Engineer: The site on this peptidase from an Actinomycetes bacterium mixes exposed tyrosines and leucines with many acidic side chains and a few basic ones. A binder has to cover the greasy parts while giving nearby charges a partner or leaving them in water.

The target is: MTLKISAEHVEAIFAQSVAEYPDECCGVILGPEGSDFAQVLKPMVNSAHSPTFYEFDSKDLLSLYRELDDNSQEIVVVYHSHTETEAYPSRTDIAYASEPNAHYVLVSTRKEIAPEREFRSYRIIDGAVTEEPVEIIAAIGE

The starting minibinder is: DRARRRAEGERIFRRIRRVARRMLRRVGDPAAVRAHFFGLARLVAPEFADDDGRFLFPFRDLQ

Computed backbone of the complex, before any changes:
Amino acid sequence: MTLKISAEHVEAIFAQSVAEYPDECCGVILGPEGSDFAQVLKPMVNSAHSPTFYEFDSKDLLSLYRELDDNSQEIVVVYHSHTETEAYPSRTDIAYASEPNAHYVLVSTRKEIAPEREFRSYRIIDGAVTEEPVEIIAAIGE
Amino acid sequence: DRARRRAEGERIFRRIRRVARRMLRRVGDPAAVRAHFFGLARLVAPEFADDDGRFLFPFRDLQ
């Protein structure tokens, strides 16, 4: 599996992670069902307000589910940031991962400057974690 | 409008149930999974939220 994501969305995720530090940031990227092509970035509030845990704000999650229904979209990426540890899902992240068709993206603010910035993508299926390649694309919807 | 909101609520509950059942398999604690979705459940169907979302996904439905 390879995640296809725009450079603009990659930069937006890092910007969000820096802006919300010391809390973890989170959100999703939408696209057509079965697509590996991340198209619509939807940042979400981390209602846990925590440097070590994330939980989607309930109002944001309701808005998300309405948008998925209204626009025949699905969750292509679920992303969040780590603040002081590597961009790898924790035991808690794995246990709560419940979108097996999504790409789980992690970034970390521990290394803030390119090229050492950590942007990783995983599939999390029945508790099994597999890292996958990321293809950075120039533009969405060309 | 009221029928549209009810239908939307039913679709959202079905999605919550699917997600919650997958989550329960790894988390293993029904109370934790219910707590995870409690805020969303209250927004979708406030009349049932006072029971910790129990009417949305009873224990037997989370097995």

Analyst: All structures and binding effects here are model predictions, so experiments could show something different. I call target residues by that name; all others are the binder's.

Engineer: We begin with E8Q, F13M and G39E. In helix 1, E8 forms a salt bridge with target R66 and F13 has no steady contact; in helix 2, G39 grazes target S58. Gain, loss or neutral?

Analyst: A predicted gain, making this the current lead. Q8 gives up the bridge but hydrogen-bonds to target D69 and D70. A neutral amide probably suits that acidic pair better, though no single change can be credited.

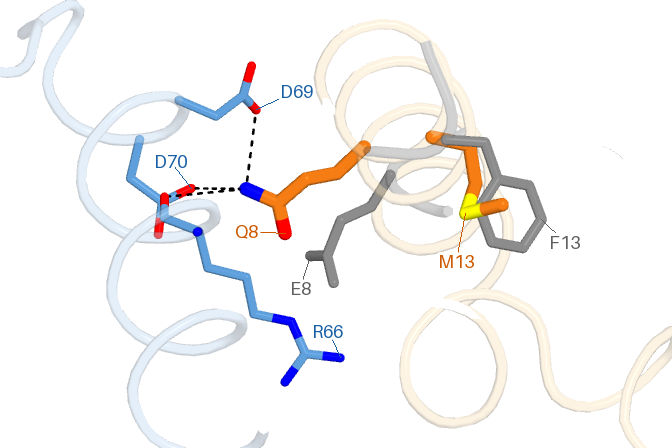
E8Q and F13M with target R66, D69 and D70; old side chains are gray, new ones orange and target residues blue. Dashes in these pictures mark polar contacts in a single prediction; a bond that most other predictions lack is treated as absent in the text.

Engineer: R22, in helix 1, touches target S98, E99 and P100, and V27, in the following loop, rests on target A95 and Y96. Would you expect R22Y with V27F to loosen the hold?

Analyst: Yes, the predicted hold loosens greatly, so the lead stays. No reliable pose emerges; two aromatic rings may be hard to accommodate here.

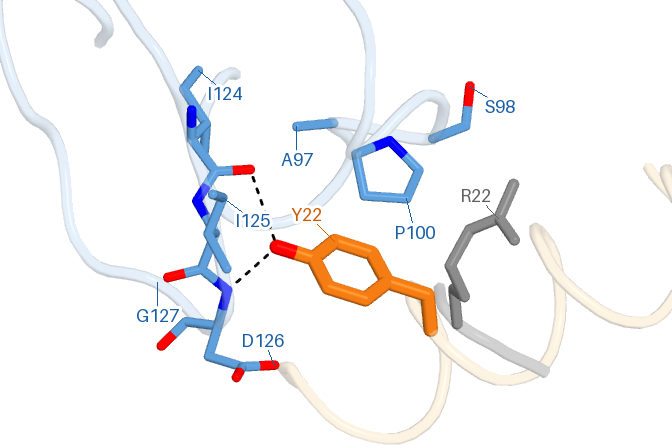
R22Y with target S98, P100 and D126.

Engineer: I16, in helix 1, lies against target Y65, while P46, in helix 2, has no lasting contact. Does the I16V, P46R variant retain less affinity?

Analyst: No, it is predicted to hold more, and both changes carry forward. V16 still meets target Y65 and R46 finds no steady partner, but V33 now reaches target Y96 and E47 pairs with target R66. Some other contacts lapse, so the helices may be settling differently.

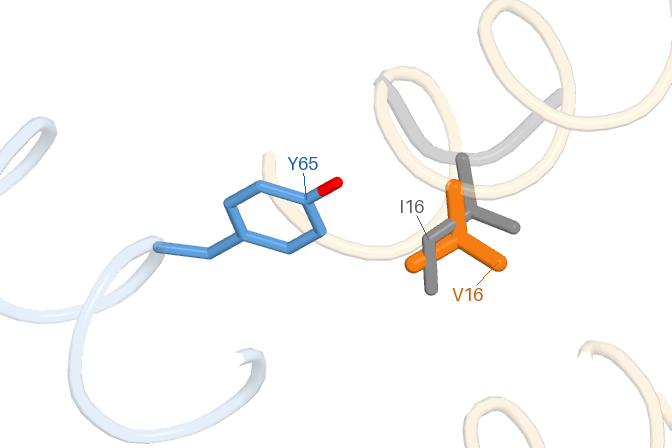
I16V with target Y65.

Engineer: R11 forms a salt bridge with target D69, as E47 does from helix 2 with target R66. Is R11L with E47R a gain or a loss, in your view?

Analyst: Seemingly a large loss in predicted binding. The pose changes, putting L11 on target S98 and R47 by target Y65, E74 and E99. The original charge pairs probably help position the binder.

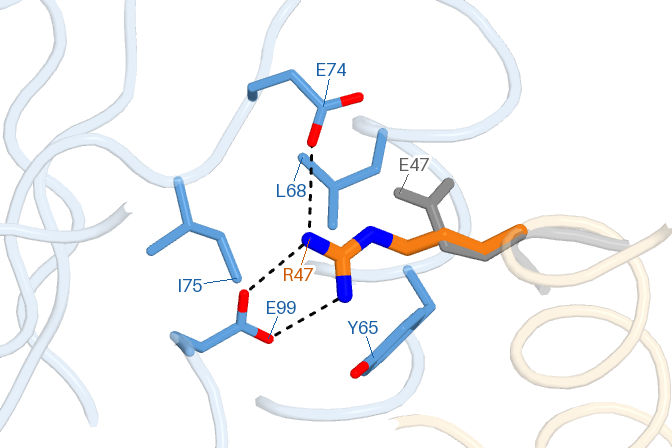
E47R with target Y65, E74 and E99, the old binder laid onto the new pose.

Engineer: M23, in helix 1, covers target Y96 and S98. In a loop, F48 leans on target R66 and A49 has no steady partner. How would M23I, F48Y and A49G fare?

Analyst: Likely on par with the current lead, which stays. I23 covers the same residues, suggesting either hydrophobic side chain fits, while Y48 only brushes target L62 and R66.

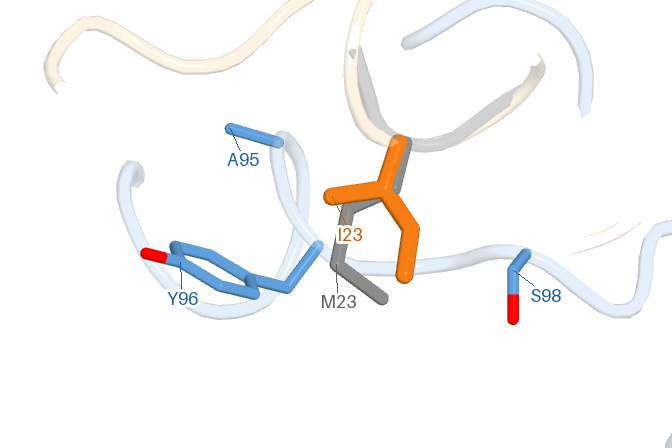
M23I with target A95, Y96 and S98.

Engineer: Now M23I comes with F57Q and P58E, at helix 3 positions lacking steady contacts. Is the binder less effective?

Analyst: No, it is predicted to be more effective, and becomes the lead. I23 keeps methionine's partners, H36 trades a hydrogen bond with target E55 for one with the backbone of target F56, and L40 regains target Y65. Given the previous round, helix 3 may contribute indirectly.

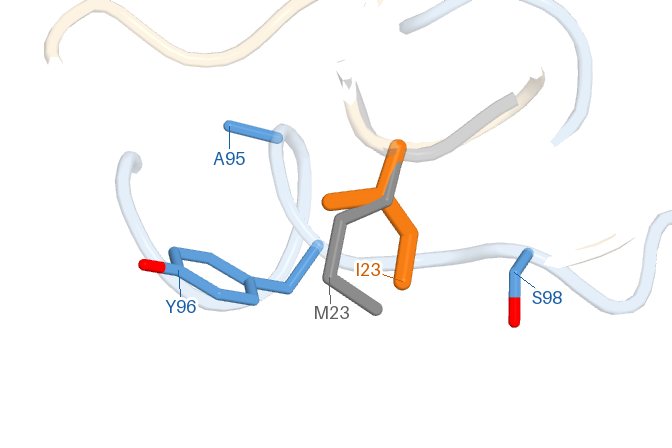
M23I beside target A95, Y96 and S98.

Engineer: V16 touches target Y65; R34 in helix 2 and L56 in helix 3 make no regular contact. Label V16I, R34F and L56P together as gain, loss or neutral.

Analyst: A computed loss. I16 keeps its partner, but H36 loses its backbone bond and L40 leaves target Y65. Extra bulk at 16 or a helix-disrupting proline could be responsible.

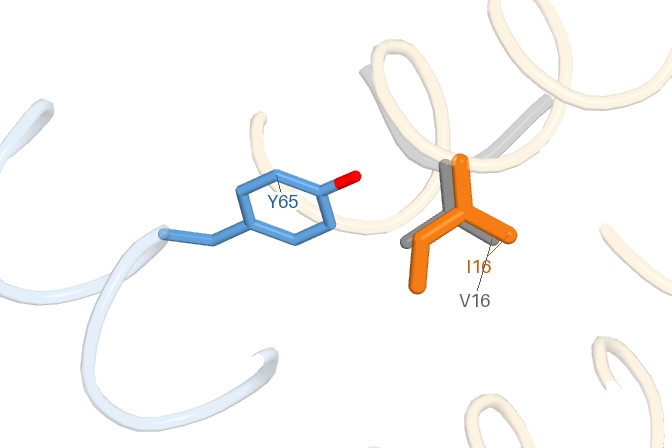
V16I with target Y65.

Engineer: Q8 bonds to target D69 and D70, R26 to the backbone of target D126, and H36 to that of target F56. Should Q8R, R26F and H36W loosen the hold?

Analyst: Yes, sharply, in the prediction. R8 pairs with target D70, F26 lies on target A95, D126 and G127, and W36 meets target L61. Both backbone hydrogen bonds vanish, and aromatic packing apparently cannot replace them.

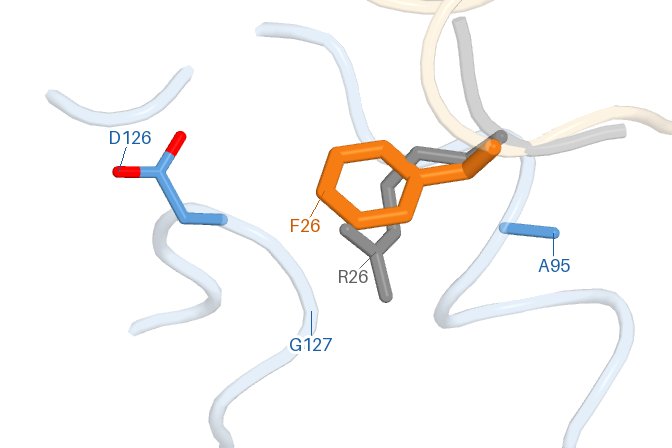
R26F with target A95, D126 and G127.

Engineer: R11 pairs with target D69, R26 contacts target A95 and D126, and L43, in helix 2, sits against target S58 and K59. Does the R11T, R26M, L43Y variant retain less affinity?

Analyst: Yes, far less is predicted, with no dependable pose. Removing two arginines from an acidic site is a plausible cause, though the bulkier tyrosine may contribute.

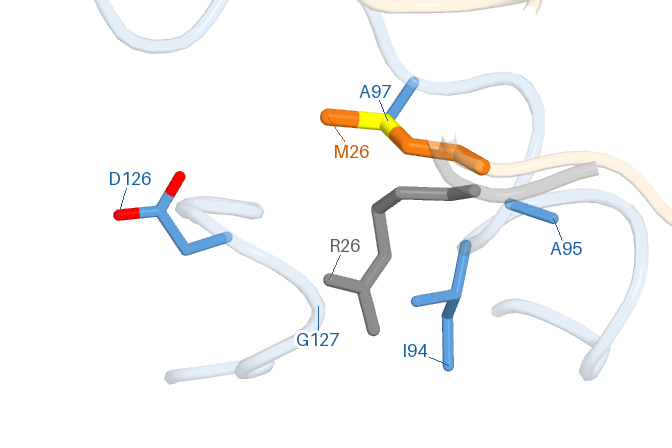
R26M with target A95, D126 and G127, the variant laid onto the earlier pose.

Engineer: V19, in helix 1, skims target Y65, S98 and E99; V27 rests on target A95 and Y96; E39 grazes target S58. Do V19H, V27T and E39N amount to a gain or a loss?

Analyst: A loss, as modelled. H19 adds hydrogen bonds to target S98 and E99, but T27 loses target A95, V33 leaves target Y96 and H36 loses its backbone bond. The new polar contacts may not repay those losses.

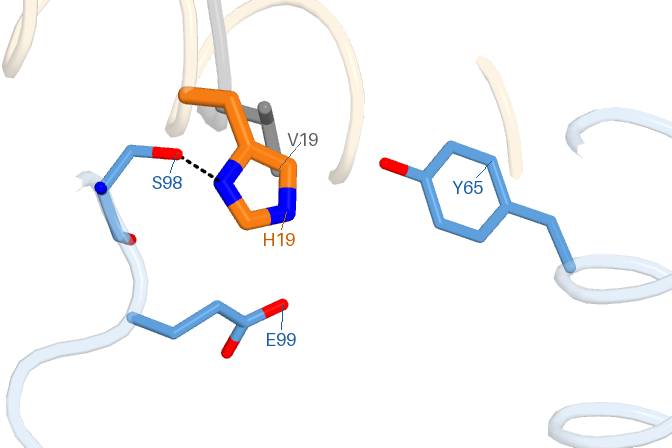
V19H with target Y65, S98 and E99.

Engineer: In helix 1, I12 lies on target Y65 and R66, while R15 touches target Y65 and pairs with target E74. Were the binder to carry I12R and R15A, how would it fare?

Analyst: Likely far worse than the current lead, and no trustworthy pose is predicted. Alanine cannot keep the salt bridge, and R12 would bring positive charge beside target R66; either could hurt.

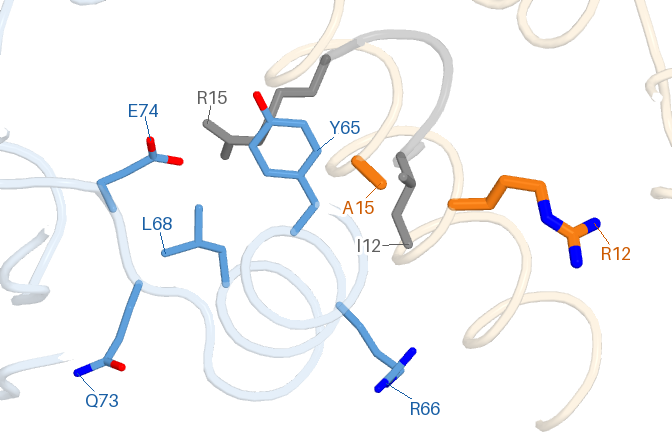
I12R and R15A with target Y65, R66 and E74, the variant laid onto the earlier pose.

Engineer: V16 meets target Y65, R22 bonds to the backbone of target S98, and I23 covers target Y96 and S98. Do V16L, R22M and I23L make binding less effective?

Analyst: Yes, by prediction. L23 keeps its partners and M22 stays in contact without the hydrogen bond, but L16 scarcely reaches target Y65 and V33 leaves target Y96. Side-chain shape may matter as much as greasiness.

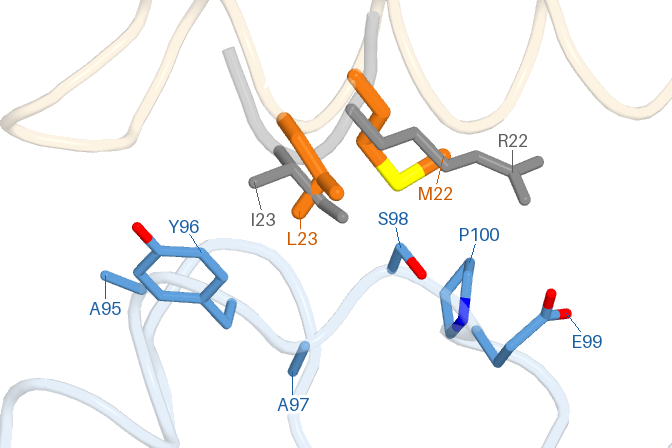
R22M and I23L with target Y96, S98 and P100.

Engineer: I12 touches target Y65 and R66, V27 touches target A95 and Y96, and E47 pairs with target R66. Is I12Y with V27F and E47D a gain, a loss or neutral?

Analyst: A predicted loss. F27 keeps its partners and Y12 gains a hydrogen bond to target D69, but Q8 loses its bonds and D47 makes no salt bridge. Tyrosine may displace Q8, and aspartate may be too short.

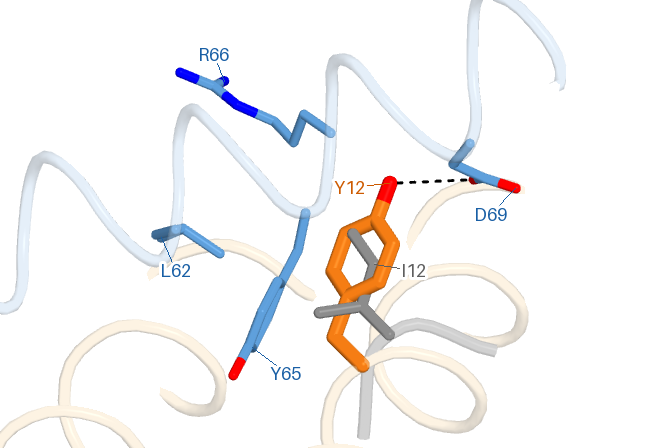
I12Y with target L62, Y65, R66 and D69.

Engineer: R22 contacts target S98 and P100, while R34 and A49 have no steady partners. Would you expect R22A, R34F and A49G to loosen the hold?

Analyst: No, the predicted hold is about unchanged, and the lead stays. A22 still touches target S98 but makes no backbone bond, so that bond appears dispensable.

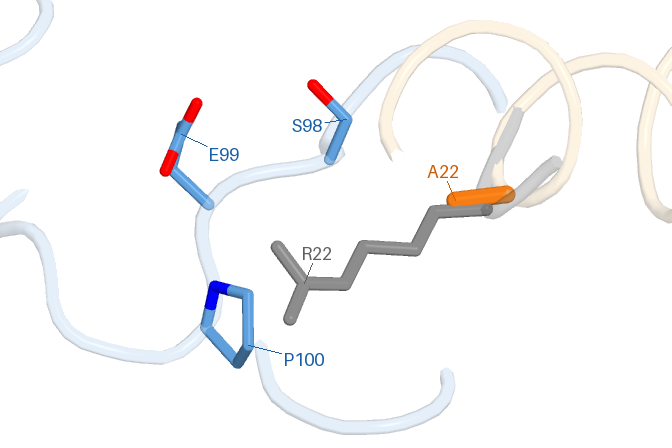
R22A with target S98, E99 and P100.

Engineer: R22 and R26 bond to the target backbone at S98 and D126, and F48 leans on target R66. Do R22Y, R26K and F48V leave less affinity?

Analyst: Yes, much less, as computed. Y22 bonds to target D126, K26 turns to the backbone of target I94, A95 and A97, and V48 loses steady contact. The added bonds do not explain the drop; losing the R26 and F48 interactions might.

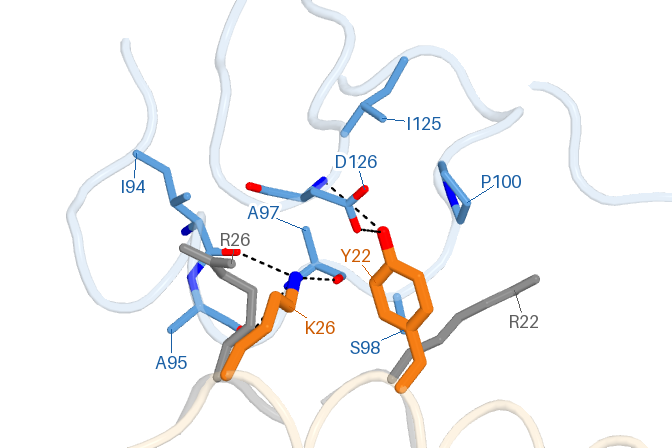
R22Y and R26K with target I94, A95, A97 and D126.

Engineer: R22 touches target S98 and P100, and L40, in helix 2, nestles against target L61, L62 and Y65. Is R22S with L40N a gain or a loss?

Analyst: Seemingly a loss in predicted binding. S22 still touches target S98, while N40 leaves the hydrophobic patch and bonds to target S58. Since alanine appears tolerated at 22, losing the leucine is the likelier cause.

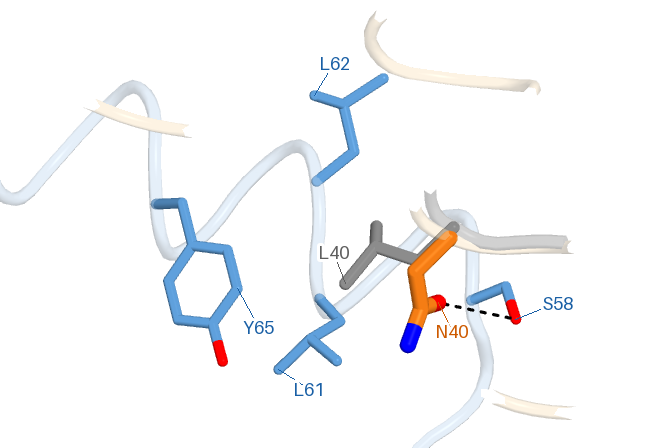
L40N with target S58, L61, L62 and Y65.

Engineer: Which design is best overall?

Analyst: The lead from round six, predicted to bind far better than the start, with a confidently modelled interface. It carries E8Q, F13M, I16V, M23I, G39E, P46R, F57Q and P58E.

Its sequence is: DRARRRAQGERIMRRVRRVARRILRRVGDPAAVRAHFFELARLVAREFADDDGRFLQEFRDLQ

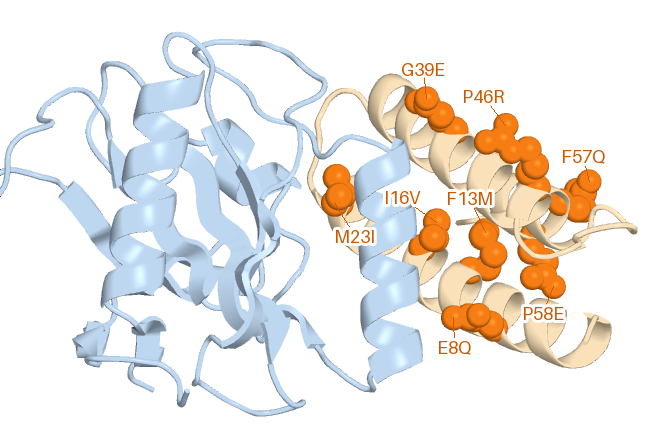
The final complex, with the target pale blue, the binder pale orange and side chains that differ from the start as orange spheres.

Engineer: What does this target want from a binder?

Analyst: The changes come in groups, so individual roles are inferred. The predictions favor moderately sized aliphatic side chains around two tyrosines: I12, V16 and L40 at target Y65, and I23, V27 and V33 at target Y96.

Around these they favor matched polar partners: an amide at 8 for target D69 and D70, arginines at 11 and 15 for target D69 and E74, and glutamate at 47, alongside F48, for target R66. R26 and H36 supply hydrogen bonds to the target backbone, while position 22 can apparently be small.

They disfavor removing or reversing those charge pairs, making 27 or 40 polar, and putting large aromatic rings at 12, 22, 26, 27 or 36, even where new contacts appear.